# Side-chain replacements in a minibinder against a bacterial DUF1579 protein

The starting design was an 86-residue helical minibinder with no well-defined modelled position on its target, a bacterial DUF1579 domain-containing protein. All structures and binding effects described here came from a prediction model, not from experiments.

Target sequence: MSENTQIQPLTPDPALKALDKFIGSWEMRGGLVGAEEQNIHGKVEFRWMPGGFFLEQHISLDFAGMVQIDSTEIIGYDPETGTYPSTVYSNMSPQPLPYLWRVDGDEVTITVNYGPLDATFTGRFTDGGNSFGGSWRPNPGADETVNVAYDVAGGRVS

Starting binder sequence: GYEEFKRKLRYAKEKAKEELAKGPDPNPYVVTIQSITIWAILFQAKRQGFDLAGIDPEEVKEKLLSLDPKEALKYMIEVAEKILNN

Computed backbone of the complex, before any changes:
């Protein structure tokens, strides 16, 4: 009887602390693989949602001068798998998009396997957590016209 | 090179045709990304000085952005075909 409060904890899982390094504002730059120009530019902001159970990302990217991508991503933690499932809400999609984050120290892996989306992001923090670099690549066999390969680098603004 | 450009453009065109062939209401996210991919191939080809059959990627971008996703991809297929048949 006195144990019921232990079944529904009111505090975030300690594993969410691995996401603290994302918090803040970032200026992002990047380019399409095979292109000579760095024509991807944007801003990223991470904040904890009230309660501390979810990390919220707002991203605004100018993608090669062709499209403005404005997305919100909500990232949580799944203790059953030890991973960070997320959902992306984007101006580019009528459907929410499920992604999966894996965070191991300074290394970040994000995967998507949803309809024709079949790609992996790999990246890492450097410069004491003030810089970040990474790449999106289609998974083997994926449609490269939908899963665009590009590189990004980010610097913390605050 | 020029042969890699044409190979990439042909592949992107064929994947676009496959998507439109799936039905009358293609996935708008997929068709939008495919349009952008074709445009990016053209943009890079212009930067490398390849012959685009008189097509200007900046004019293509303006028209692409004025169309619904399905019509935009149909337009991009037409652009790719003109270049590939040149």

Each step modified the working design, meaning the best one so far. All replacements were in the binder.

## Step 1: Y to M at position 29

With Y to M at position 29, the binder was predicted to bind far more tightly. It now adopted a defined pose, with M29 in helix 2 resting against the target's M92 and L117. A flexible, nonpolar side chain may suit this greasy patch better than a rigid ring with a hydroxyl. This became the working design.

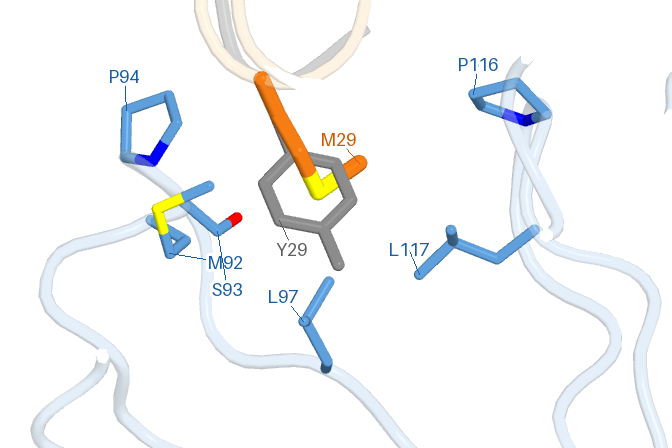
Y to M at position 29 near target M92, P116 and L117, with the old side chain gray, the new one orange and target residues blue. Each close-up shows one of several predicted models, with close polar atoms joined by dashes; the text counts only contacts that most of the models share.

## Step 2: Y to E at position 11

Y to E at position 11 greatly underperformed in silico and was dropped. Y11, in helix 1, had leaned on target T145; with glutamate, the binder could no longer be placed reliably. The replacement removed a broad ring and probably brought negative charge near the target's acidic D143 and E144.

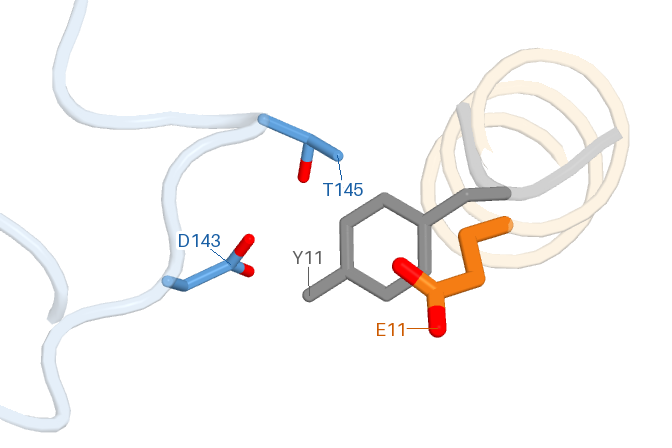
Y to E at position 11, with target D143 and T145.

## Step 3: A to V at position 12, L to I at 65

Together, A to V at position 12 and L to I at 65 were far inferior by the score. V12 made fuller contact with target T145, I65 in helix 3 stayed against target M66, and binder T32 reached target V67. These contacts did not explain the decline. Neither replacement was kept.

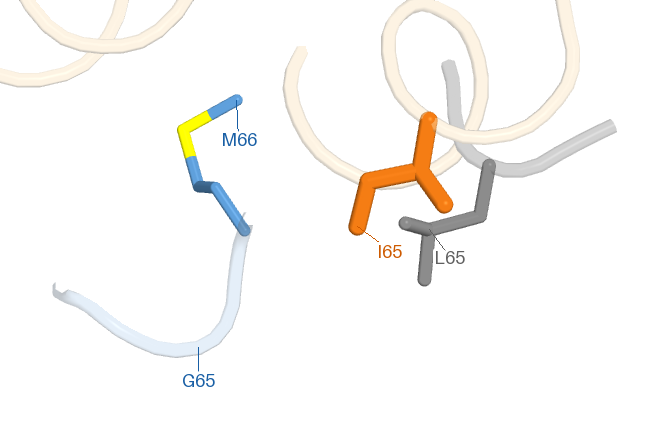
L to I at position 65, with target G65 and M66.

## Step 4: I to A at position 33, M to I at 76

I to A at position 33 and M to I at 76 were expected to enhance affinity, and both were carried forward. A33 still touched target V146, while position 76 in helix 4 had no consistent target contact before or after.

Helix 2 changed partners: Q34 gained a backbone-to-backbone hydrogen bond with target T145, T32 met target V67, and I36 traded V67 for target L32. Binder F43 and L64 lost contact with target E37 and M66, respectively. Removing a branched side chain may have let the helix reseat, though neither replacement was tested alone.

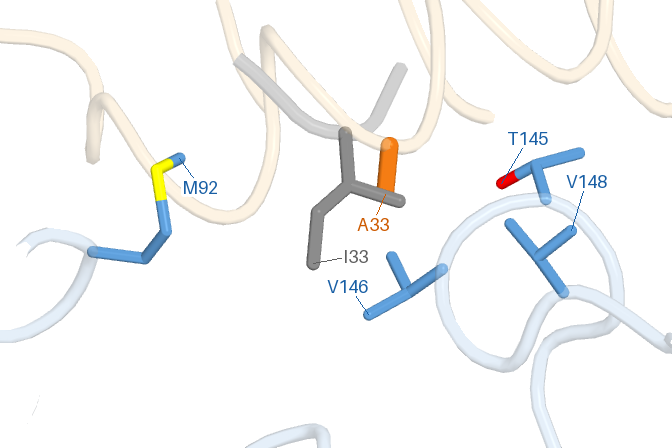
I to A at position 33, with target M92, T145, V146 and V148.

## Step 5: M to I at position 29, V to L at 30, Q to F at 34, L to A at 65

Combining M to I at position 29, V to L at 30, Q to F at 34 and L to A at 65 gave much weaker predicted binding. The original residues had touched target L117, P116 and V146, T145, and M66, respectively. The variant had no dependable pose, and the damage could not be traced to one replacement. The working design stood.

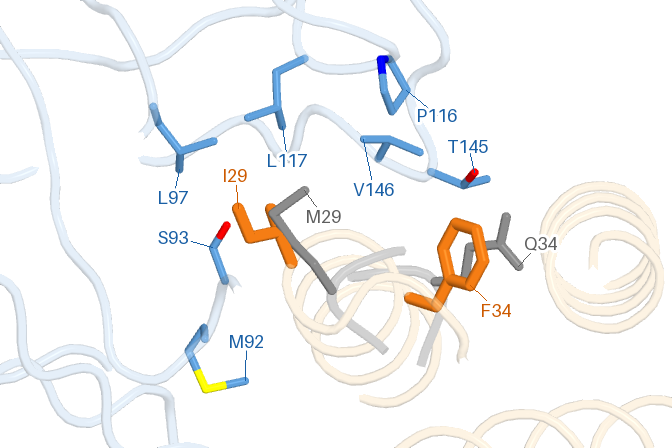
M to I at position 29 and Q to F at 34, with target M92, L117, T145 and V146.

## Step 6: E to R at position 19

By the score, E to R at position 19 was far inferior, so it was discarded. E19 in helix 1 had lacked a regular partner, whereas R19 formed a salt bridge with target D143 and a hydrogen bond to T145. Binder R7 also paired with target E144, and M29 regained M92. These favorable-looking contacts left the result unexplained.

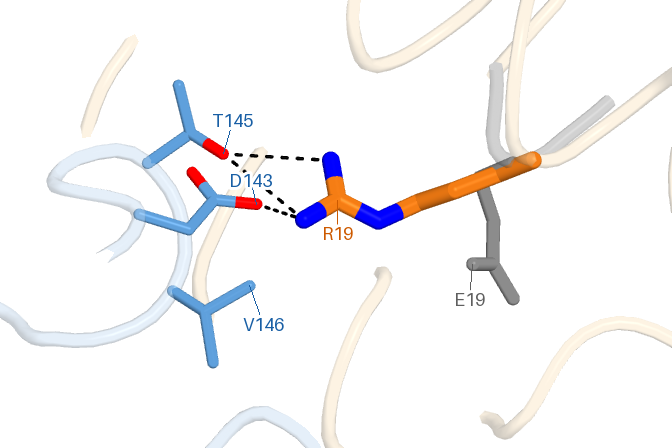
E to R at position 19, with target D143, T145 and V146.

## Step 7: Q to Y at position 34

Q to Y at position 34 was expected to reduce affinity sharply. Q34 had nestled against target T145 and bonded to it through the backbone; with tyrosine, the pose became uncertain. A ring may be too bulky where the two backbones approach so closely. Glutamine stayed.

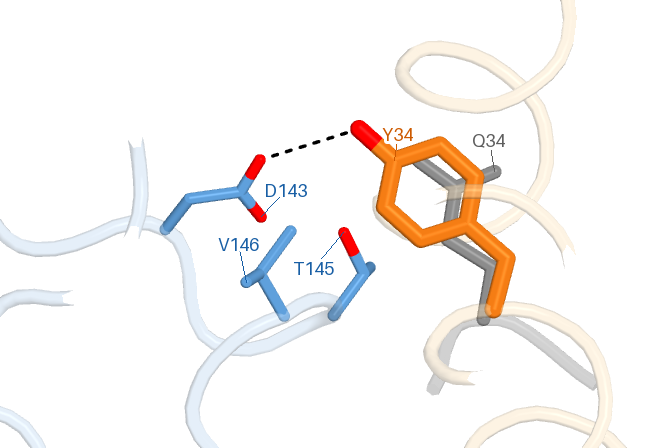
Q to Y at position 34, with target D143, T145 and V146.

## Step 8: Q to I at position 34, K to R at 61

The variant with Q to I at position 34 and K to R at 61 underperformed badly in silico and was set aside. Besides Q34's contact with T145, it altered helix 3's K61, which had hydrogen-bonded to the target's A64 backbone and lain along M66. No reliable pose remained, and either replacement could have been responsible.

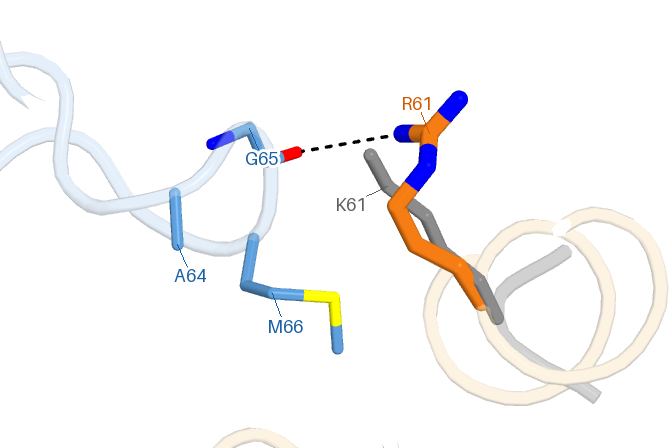
K to R at position 61, with target A64, G65 and M66.

## Step 9: Y to F at position 11, K to V at 15, Q to K at 34, L to F at 65

Predicted binding was far weaker with Y to F at position 11, K to V at 15, Q to K at 34 and L to F at 65. The first three original residues had all touched target T145, K15 had also reached D143, and L65 had met M66. Reshaping so much around one loop may explain why the binder no longer docked convincingly. None was retained.

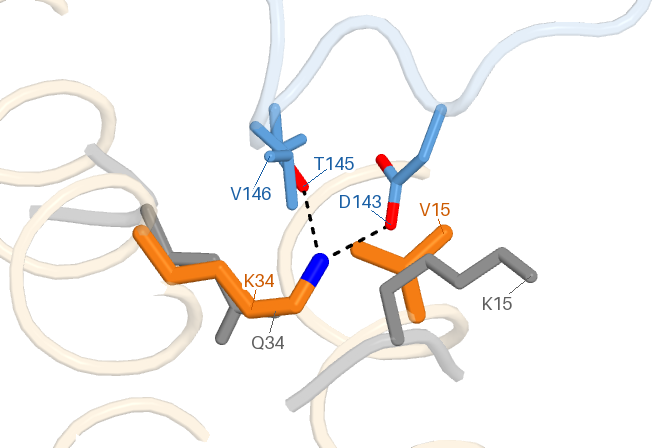
Q to K at position 34 and K to V at 15, with target D143, T145 and V146.

## Step 10: I to Y at position 36, Q to I at 44, R to Q at 47, L to Y at 65

I to Y at position 36, Q to I at 44, R to Q at 47 and L to Y at 65 proved far inferior by the score and were rejected. Y36 added target F63 and V148 to its L32 and M66 contacts, Y65 hydrogen-bonded to M66's backbone, and position 44 shifted from target G34 to A35.

However, Q47 lacked arginine's salt bridge to target E36, binder Q34 left T145, and W39 left L32. The larger rings may have displaced neighboring contacts, or the lost charge may have mattered.

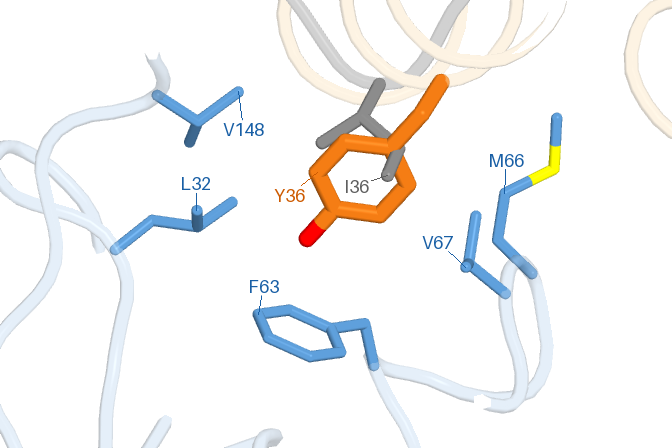
I to Y at position 36, with target L32, F63, M66, V67 and V148.

## Step 11: K to R at position 15, M to A at 29, Q to N at 34, L to V at 64

A large drop in affinity was expected from K to R at position 15, M to A at 29, Q to N at 34 and L to V at 64. The modelled placement became unreliable. L64 had lacked a lasting target contact, but K15 and Q34 had flanked target T145, and M29 had reached L117, probably too far for alanine. The causes could not be separated, and the working design remained.

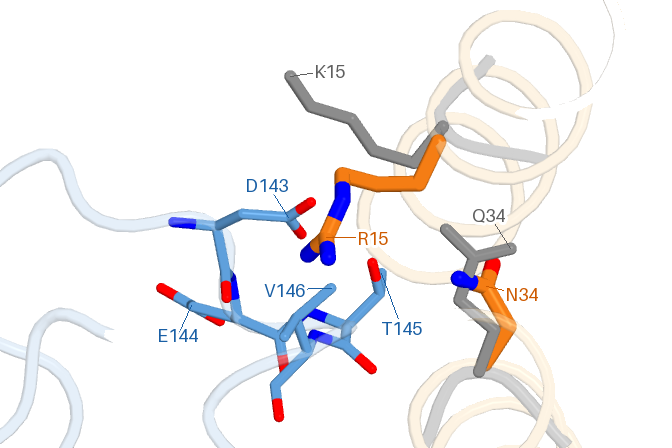
K to R at position 15 and Q to N at 34, overlaid on the earlier design's pose, with target D143, E144, T145 and V146.

## Step 12: Y to R at position 11, Q to S at 44

Y to R at position 11 with Q to S at 44 underperformed by a wide margin in silico and was not adopted. R11 exchanged tyrosine's contact with target T145 for a salt bridge to E144. S44 hydrogen-bonded to the target's G34 backbone, while binder Q34 lost its backbone bond. Since both charges had now fared poorly at position 11, the ring's fit may matter more than charge.

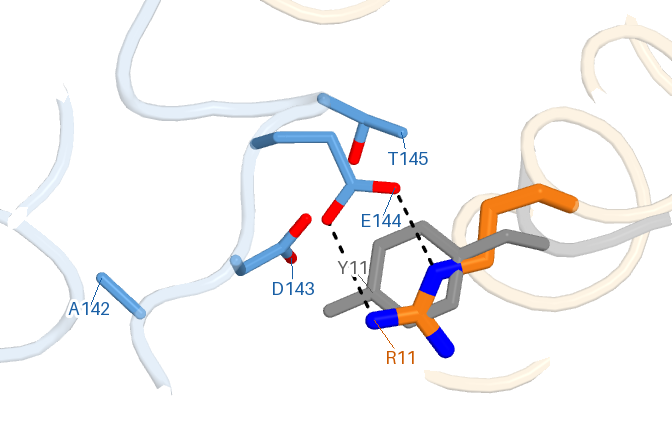
Y to R at position 11, with target D143, E144 and T145.

## Step 13: A to L at position 33, S to N at 35, T to S at 37, Q to E at 44

With A to L at position 33, S to N at 35, T to S at 37 and Q to E at 44, the binder was predicted to bind more tightly. This became the working design. L33 reached target M92 and V148 as well as V146, plausibly filling a hydrophobic patch, although its contribution was not isolated.

N35 still only grazed target M66, S37 preserved the hydrogen bond to T145's backbone, and E44 stayed against target G34. Binder R7 and Y11 engaged target E144, while V30 left V146. Q34 lost its backbone bond, which was evidently dispensable here.

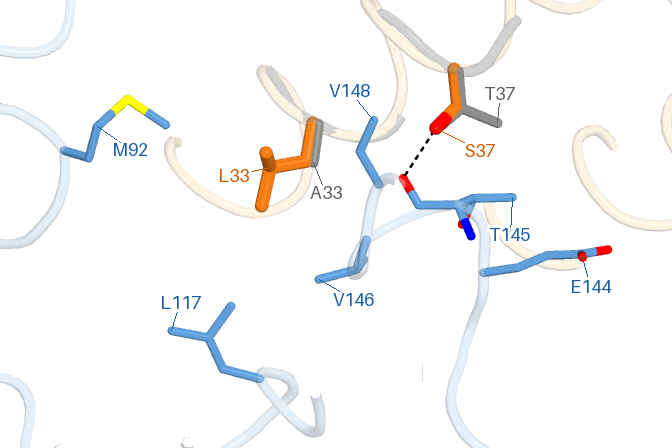
A to L at position 33 and T to S at 37, with target M92, T145, V146 and V148.

## Step 14: T to V at position 32, Q to T at 34

T to V at position 32 plus Q to T at 34 was expected to reduce affinity greatly, and neither was kept. V32 retained target V67 and M92, and T34 sat closer against T145. Binder Y11 lost T145, however, and F43 lost target A35. A short, branched residue at 34 may have shifted the loop's fit, though V32 could also have contributed.

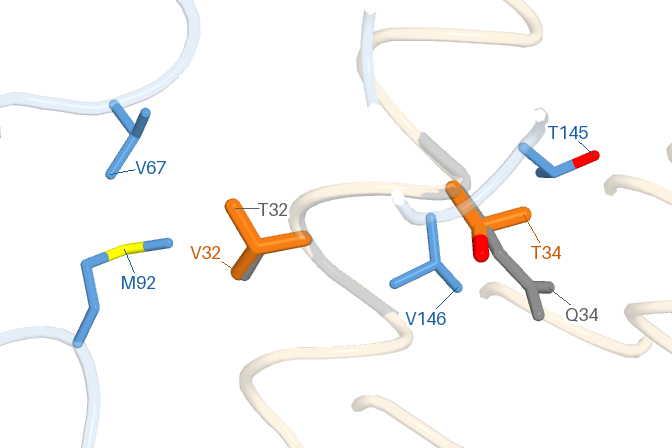
T to V at position 32 and Q to T at 34, with target V67, M92, T145 and V146.

## Step 15: L to F at position 33

L to F at position 33 left predicted binding essentially unchanged, so leucine stayed. F33 kept target V146 and V148 but lost M92. Binder Q34 recovered its backbone bond and V30 regained V146, while R7 and R47 lost target E144 and E36, respectively. The gains and losses may have balanced.

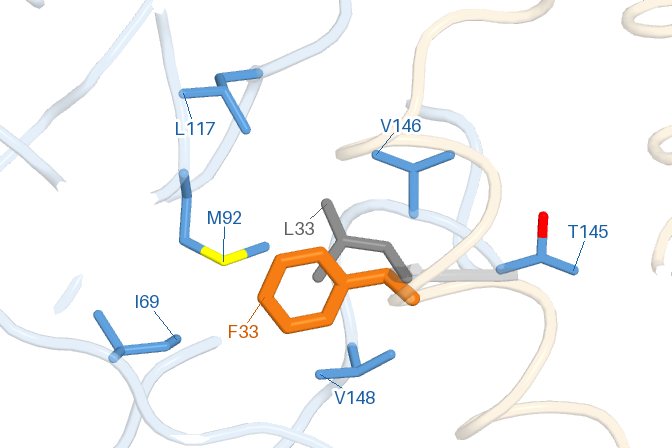
L to F at position 33, with target M92, L117, V146 and V148.

## The final design and what the target wants

The best design came from step 13. It differed from the start by carrying M29, L33, N35, S37, E44 and I76, had a confidently modelled interface, and was predicted to bind far more tightly.

Final binder sequence: GYEEFKRKLRYAKEKAKEELAKGPDPNPMVVTLQNISIWAILFEAKRQGFDLAGIDPEEVKEKLLSLDPKEALKYIIEVAEKILNN

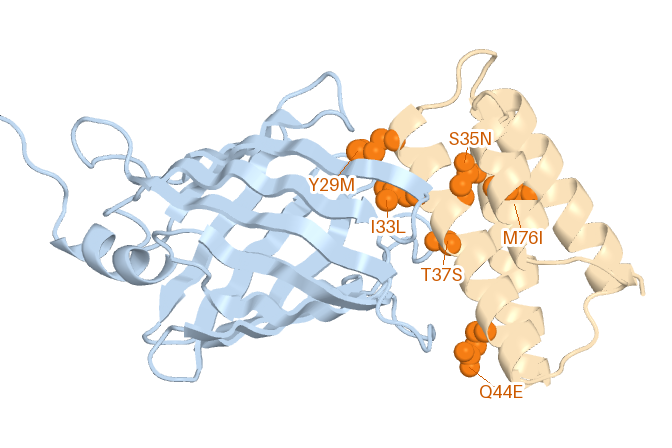
The whole final complex, with the target pale blue, the binder pale orange and side chains that differ from the start as orange spheres.

The predictions favored a largely nonpolar face on helix 2. Flexible M29, the clearest individual gain, met target M92 and L117. Leucine or phenylalanine at 33 covered V146 and V148, T32 met V67 and M92, and V30 touched P116. I36 and W39 lay against target L32 and M66, with helix 3's K61 and L65 also meeting M66.

At the target's D143–T145 loop, the favored arrangement had aromatic Y11, long-chained K15, R7 pairing with E144, and a small hydroxyl side chain at 37 bonding to T145's backbone. F43, E44 and R47 met the target's G34–E36 loop.

The predictions argued against charge at 11, arginine at 19 and tyrosine at 34. Every other variant lacking Q34 or L65 also fared much worse, though always with accompanying replacements. Extra salt bridges did not reliably improve predicted binding, so the safer choice was to preserve the close fit around T145.